The starting design was a nanobody that sat against the phage head closure protein of Anaerotignum, touching it with all three of its binding loops (CDR1, CDR2 and CDR3) and part of its framework. All the complexes described here were computer models, and the binding outcomes were predicted from them rather than measured.

Target sequence: MYNDVVTLLAEKTVRDEVGTKQTFYEEREVFAEELPINQSEFFKCRETGLRPALCLRIPYGEYEQEEVLRFGGRLYSVYRFRNGFHHTELYCEARSGLYEHKG

Starting binder sequence: EVQLLESGGGEVQPGGSLRLSCAASGFTFGRYRMSWYRQAPGKQREWVSEIRINGRTDYAESVKGRFTISRDNAKNTLYLQMSSLRAEDTAVYYCAKDGYPFDPGNGQHWGQGTLVTVKP

Co-folded model of the target and the binder:
């Protein structure tokens, strides 16, 4: 049962006629459940230099392939996802930078 | 230090194919969105394609259906497969590591480019 909420950061990008990008982010909160990260995920990620830090389950259909999310006040990149019958699993690496919001 | 080295450019006839490669080093390749840009003589550099960390790809309308971006994170390599080439595709093609917008010190980086010439 879900006791958590994740904020998905939906990128809105407008490119001009020469491809210059302007990017905005829209936030959307969805219910989430934190899952354990198994050893095989750590092993796979060592080959690419990624470090899995968070695995989330969210309701099926809520994931719109956002690249970045916020959970527990921290930013994460979604480097992989998997769809199941009733949920999507998101596999995430913590990202450095200015991601904490002042209360 | 971020280094991006493009290769695979050359001269080709209209309708032909080329595959560009970009060898990356100096950063954790799989953490970043990667892009291709191109610059034709006398024109501004324009975006061609991007591939995101999660595998999503996007293309400029002028190349959709003809170009395919891909990446191999284990080899730190970005690719651009170009088919059905036209004279208008003649340009220097640049590999780019995109910046991370939530870290101002982590901006975009460019390679030196590889020339693609499509003969009329």
């Amino acid at each position: 049962m879900y006791n958590d909420v994740v904020t998905l950061l939906a990128e809105k990008t407008v490119r001009d006629e020469v491809g210059t990008k302007q990017t905005f982010y829209e936030e959307r909160e969805v219910f989430a459940e934190e899952l354990p990260i198994n050893q095989s995920e750590f092993f796979k990620c060592r080959e690419t230099g990624l470090r899995p830090a968070l695995c989330l389950r969210i309701p099926y259909g809520e994931y719109e392939q956002e690249e970045v999310l916020r959970f527990g006040g921290r930013l994460y990149s979604v480097y992989r996802f998997r769809n199941g019958f009733h949920h999507t699993e998101l596999y995430c690496e913590a990202r450095s930078g200015l991601y904490e919001h002042k209360g | 230090e971020v280094q991006l080295l493009e290769s695979g450019g050359g001269e080709v006839q209209p309708g032909g194919s080329l595959r560009l490669s970009c060898a990356a080093s100096g950063f954790t390749f799989g953490r970043y969105r990667m892009s291709w840009y191109r610059q034709a003589p006398g024109k501004q550099r324009e975006w061609v394609s991007e591939i995101r960390i999660n595998g999503r790809t996007d293309y400029a309308e002028s190349v959709k259906g003809r170009f395919t971006i891909s990446r191999d994170n284990a080899k730190n390599t970005l690719y651009l497969q170009m088919s059905s080439l036209r004279a208008e595709d003649t340009a220097v093609y640049y590999c780019a590591k995109d910046g991370y917008p939530f870290d101002p010190g982590n901006g975009q980086h460019w390679g030196q480019g590889t020339l693609v010439t499509v003969k009329p």

Residues are numbered sequentially along each chain, not by an antibody scheme. In the binder's CDR1, R31 formed a salt bridge with target E93, and R33 did so with target E11 and E67. In CDR2, R52 and I53 lay against target E67, while N54 reached target Q65. In CDR3, Y100 rested on target R95, and P101 and F102 on target Y25. Framework W47 leaned on target R15. Each candidate made one change to the running best, which at first was this design.

The first candidate made the change F102I in CDR3. Binder F102 had nestled against target L9, Y25, V68 and L75, with a backbone hydrogen bond to L98. The complex between the target and the F102I variant was predicted to bind less tightly than the running best. The variant could not be placed reliably, but a branched side chain may have covered this hydrophobic patch less well than a flat ring.

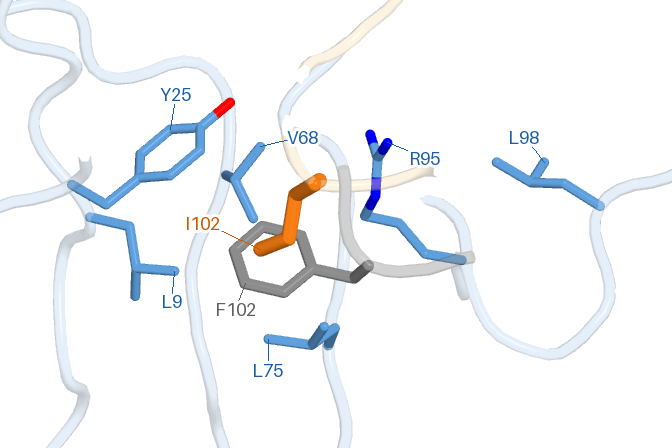
F102I, with the old side chain in gray, the new one in orange, and target residues including L9, Y25, V68 and L75 in blue. These views use one predicted model apiece and draw its polar contacts as dashes; the text follows the consensus of the predictions, so the two can differ.

In CDR1, R33K replaced the arginine that paired with target E11 and E67 and lay near the positive target K21. By prediction, the binder with R33K should have bound the target less avidly than the running best. Its contacts were uncertain, though the result suggested that a positive charge alone was not enough here.

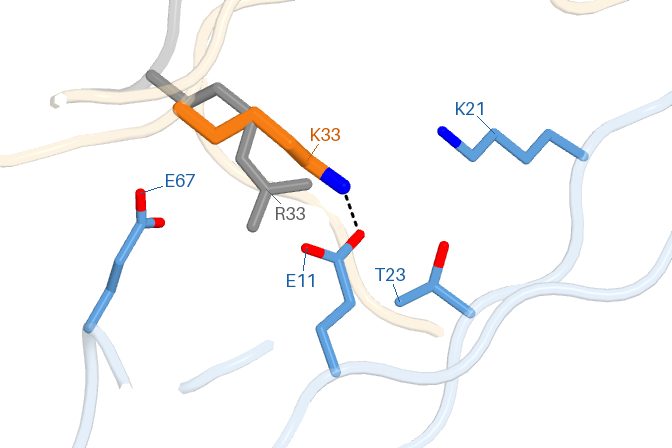
R33K beside target E11, K21 and E67.

The change T28H put an imidazole ring where a small CDR1 threonine had rested on target G49. The computed binding call for T28H against the target was a loss. No dependable arrangement emerged, so crowding against the target's backbone was only a possible cause.

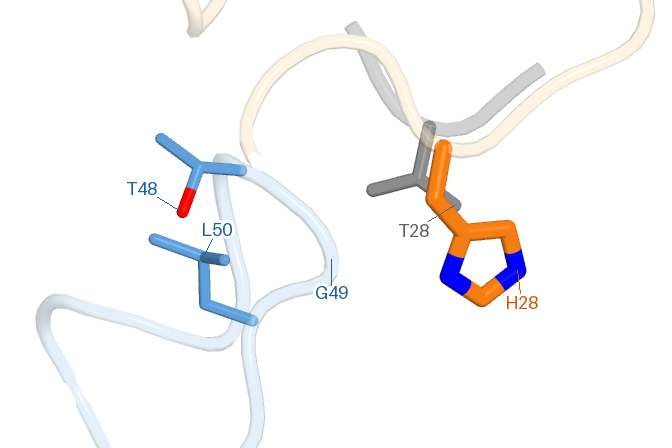
T28H near target T48, G49 and L50.

Nearby, G30F gave a bulky side chain to a binder glycine that had only grazed target L50. The modelled complex with the G30F variant bound less tightly than the running best. Its geometry was unresolved. The ring may have lacked room, or the loop may have needed glycine's backbone freedom.

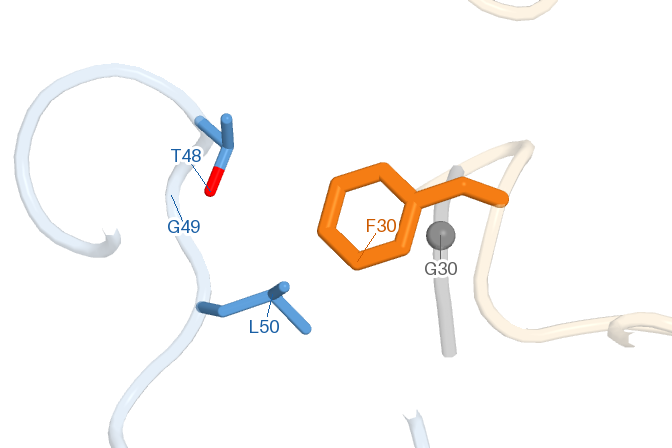
G30F alongside target T48, G49 and L50.

Back in CDR3, F102Y added a hydroxyl to the ring lying on target L9, Y25, V68 and L75. The binder with F102Y was expected to bind about as avidly as the running best. Tyrosine kept that packing and made hydrogen bonds involving backbone atoms with target Y25 and R95, while binder P101 gained contacts with target E67 and R95. The ring seemed to matter more than these additions, and F102 stayed.

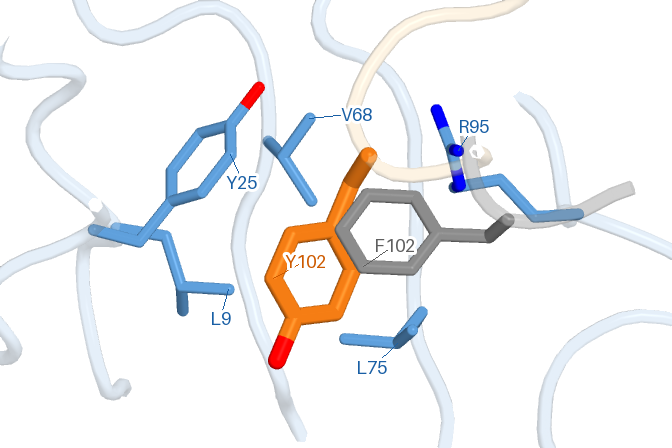
F102Y among target L9, Y25, V68, L75 and R95, with the old binder laid onto the new pose.

In CDR2, R52E reversed the charge of a residue that had formed a salt bridge with target E11 and pressed on E67. The predicted binding call for R52E was a loss. The model gave no trustworthy placement, but a glutamate would probably have been repelled by those acidic neighbours.

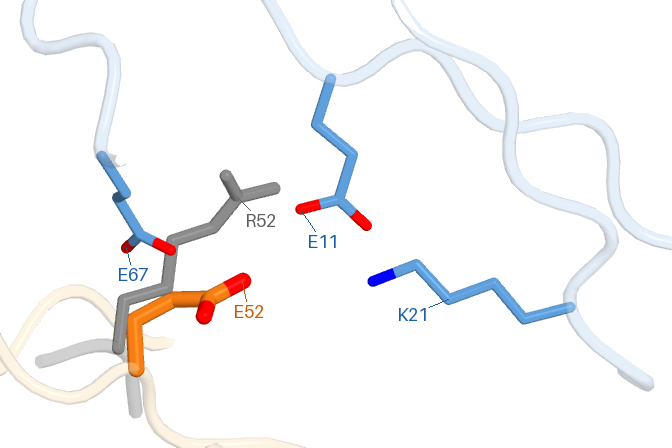
R52E facing target E11, K21 and E67.

The change N54L exchanged a polar CDR2 residue, hydrogen-bonded to the backbone of target Q65, for a hydrophobic one of similar size. The complex with the N54L variant was predicted to bind more tightly than the running best. Leucine settled against target Y63, Q65 and the strand residues V78, Y79, R80 and F81. Burying this surface likely outweighed a hydrogen bond that water could also supply. N54L was carried forward.

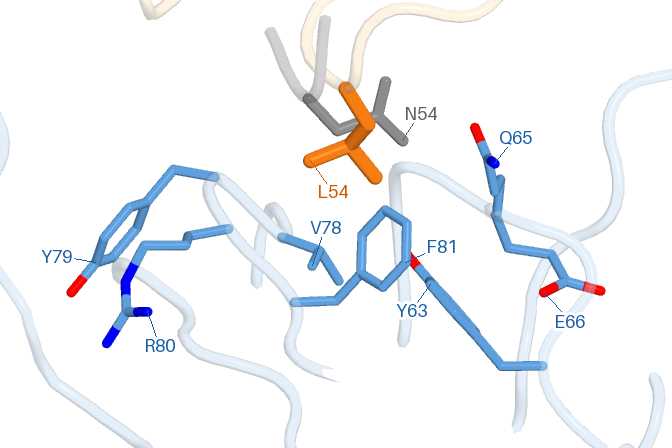
N54L with target Y63, Q65 and the strand from V78 to F81.

On that background, R31F replaced a CDR1 arginine that held a salt bridge to target E93 and a hydrogen bond to the backbone of G49. The binder with R31F was expected to bind less avidly than the running best. The ring lay on target L50, E93 and R95, with a backbone hydrogen bond to R95, but binder T28 and R56 lost their packing on target G49 and Q65, respectively. The new contacts apparently did not repay the lost ones.

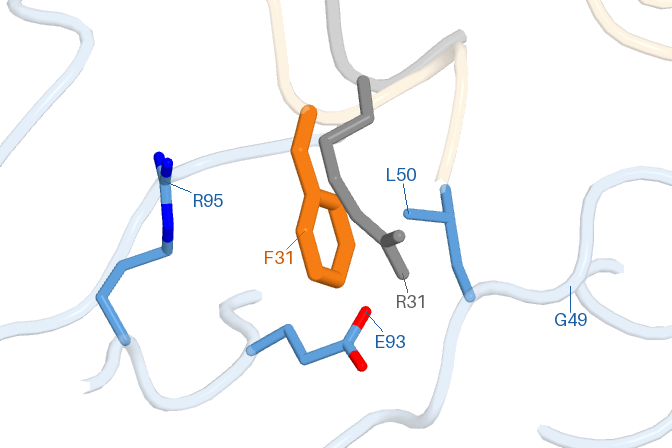
R31F amid target G49, L50, E93 and R95.

The change L54Y introduced an aromatic ring where the binder's leucine touched target Y63, Q65 and V78 through F81. The computed binding call for L54Y was a large loss. The variant found no convincing position on the target, perhaps because tyrosine was too long and rigid for the space leucine had filled.

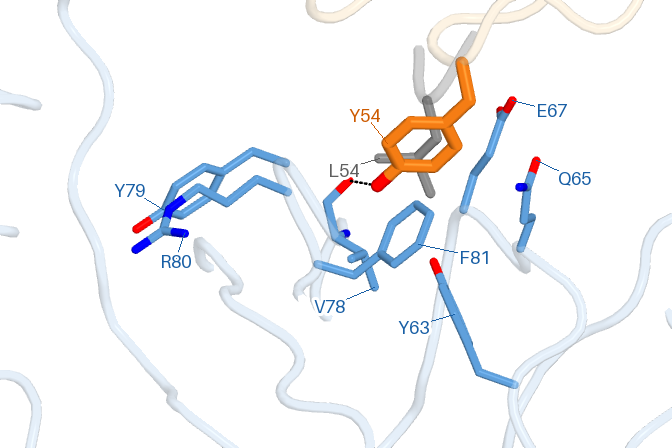
L54Y near target Y63, Q65 and V78 through F81.

In CDR3, P101I replaced a proline that shared a backbone hydrogen bond with target R95. The modelled complex with the P101I variant bound about as tightly as the running best. Isoleucine leaned on target Y25 instead, while binder R31 came near the like-charged target R95 and binder R56 lost its packing on target Q65. These effects may have cancelled, and proline was retained.

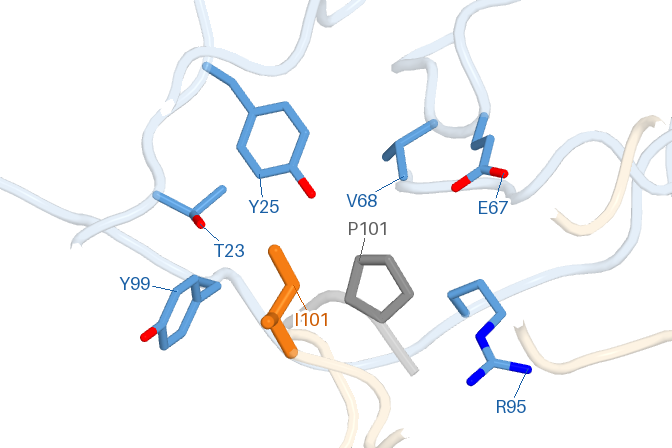
P101I beside target Y25, E67, V68 and R95.

The change R52G removed the CDR2 side chain that paired with target E11 and lay on E67. According to the prediction, the binder with R52G should have bound more avidly than the running best. Glycine scarcely reached target E67, but binder L54 now packed there, as did binder R31 on target E93 and binder E46 on target V18. Shedding bulk may have let the loop seat better, a benefit worth more than the salt bridge. R52G joined N54L in the running best.

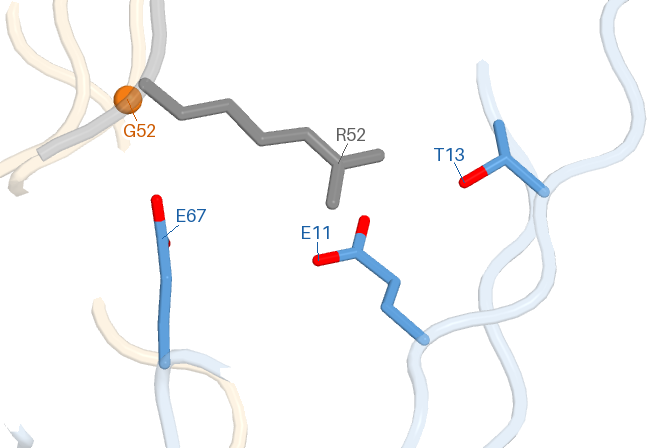
R52G opposite target E11, T13 and E67.

F102I was then tried on this new background, where binder F102 contacted target L9, Y25, V68, L75 and Y99. The predicted binding call for F102I was a loss. Isoleucine held on to only target Y25 and L75, supporting the idea that it took a ring to span the patch.

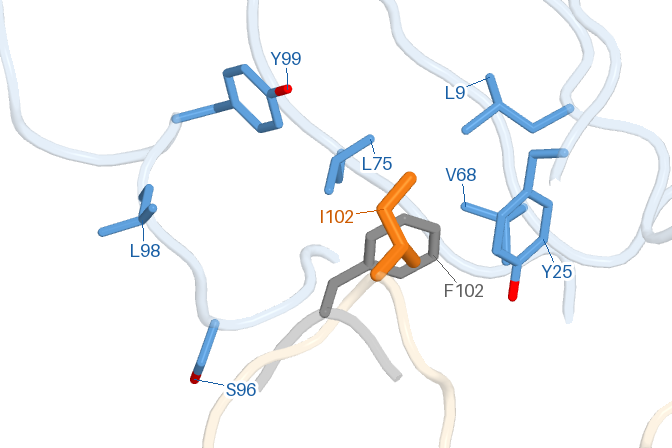
F102I with target L9, Y25, V68, L75 and Y99.

The change L54F enlarged the binder residue resting on target Q65, E67 and V78 through F81. The complex with the L54F variant was predicted to bind far less tightly than the running best. Phenylalanine touched the same residues, so its own contacts did not explain the drop. Binder T28 lost its hold on target G49 and L50 while binder R31 moved onto L50, hinting that the ring had shifted the binder's seating.

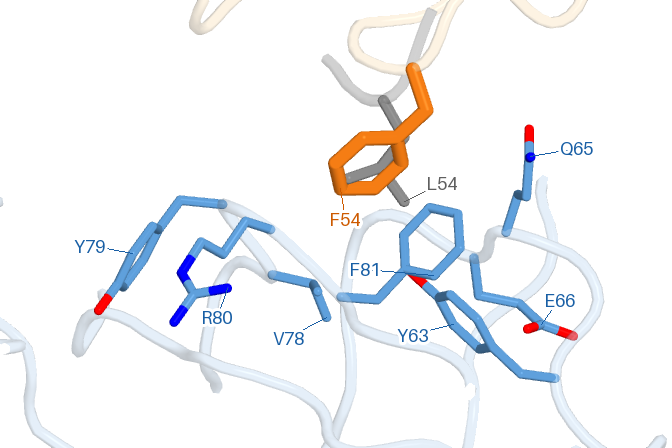
L54F against target Y63, Q65 and V78 through F81.

In CDR1, R33H put a shorter, mostly neutral residue in place of the arginine that bridged target E11 and E67 near K21. The binder with R33H was expected to bind more avidly than the running best. Histidine lay against target E67 and hydrogen-bonded to it, although binder R31 and E46 lost their recently gained packing on target E93 and V18. It probably helped by holding E67 without bringing a positive charge close to target K21. R33H was kept alongside R52G and N54L.

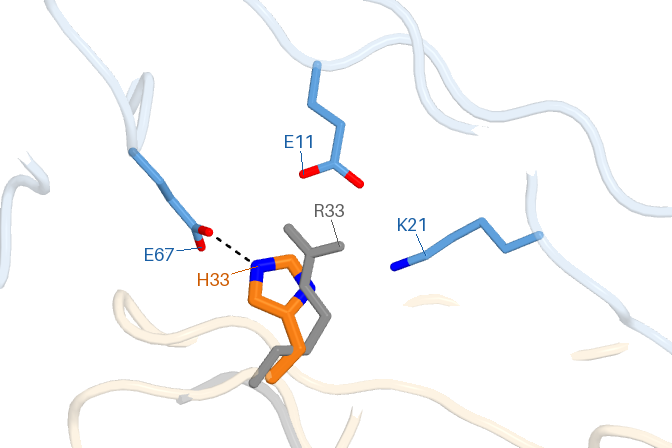
R33H next to target E11, K21 and E67.

The change G52N added a small polar side chain where the binder's glycine just brushed target E67. The computed binding call for G52N was a large loss. Asparagine pressed on target E67, binder D58 gained a salt bridge with target R15, and binder F102 reached target L9. Those additions did not account for the result. The loop may have needed the clearance or flexibility that glycine allowed.

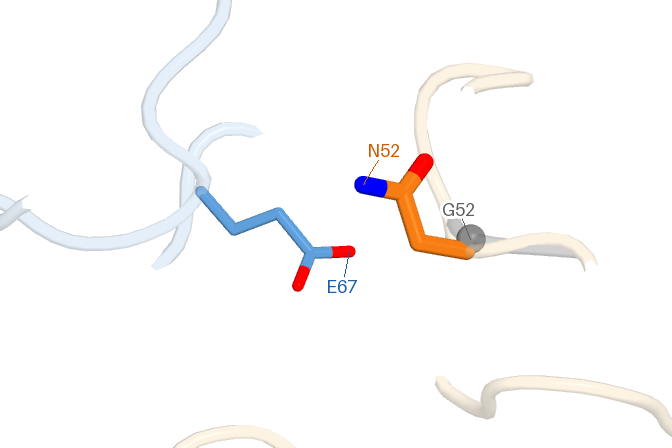
G52N beside target E67.

The change L54K placed a charge where the binder's leucine met target E67 and V78 through F81. The modelled complex with the L54K variant bound far less tightly than the running best. Its contacts could not be assigned with confidence. Partly burying a charged amine, especially near the positive target R80, was a plausible cost.

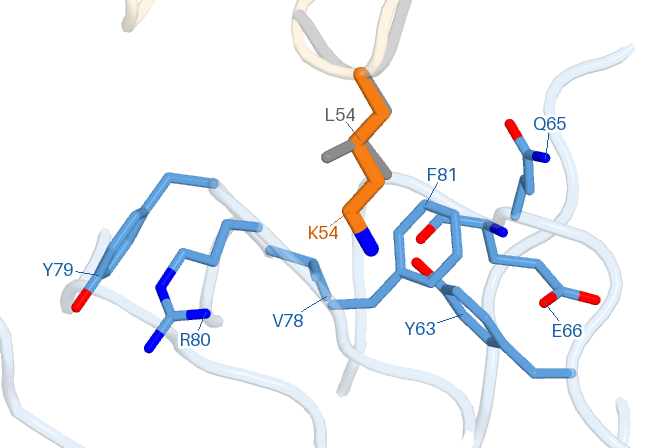
L54K near target Y63, Q65 and V78 through F81, with the variant laid onto the earlier design's pose.

The best design overall carried R33H, R52G and N54L. It was predicted to bind far better than the starting design, and its interface was modelled with confidence.

Final binder sequence: EVQLLESGGGEVQPGGSLRLSCAASGFTFGRYHMSWYRQAPGKQREWVSEIGILGRTDYAESVKGRFTISRDNAKNTLYLQMSSLRAEDTAVYYCAKDGYPFDPGNGQHWGQGTLVTVKP

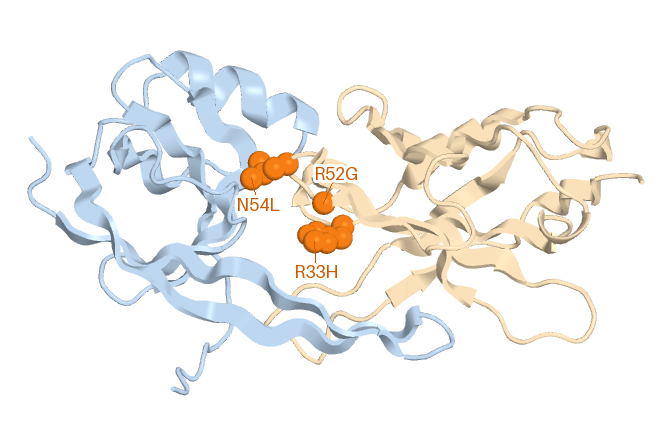
The whole final complex, with the target in pale blue, the binder in pale orange, and the side chains that differ from the start as orange spheres.

Taken together, the predictions favored a binder with two differently shaped hydrophobic anchors. At binder position 54, leucine suited the target strand from V78 to F81, whereas phenylalanine, tyrosine and lysine fared far worse. At position 102, the target patch around Y25, V68 and L75 preferred an aromatic ring, either phenylalanine or tyrosine, to isoleucine.

Around target E67, the predictions favored compact residues over salt-bridging arginines: histidine at binder position 33 and glycine at 52. Lysine at 33 and glutamate or asparagine at 52 were choices to avoid. Arginine was still preferred to phenylalanine at binder position 31, where it paired with target E93. Binder positions 28 and 30 did better left small, and 101 accepted either proline or isoleucine. Across this surface, predicted binding seemed to depend more on how well each side chain fitted than on how many neighbours it touched.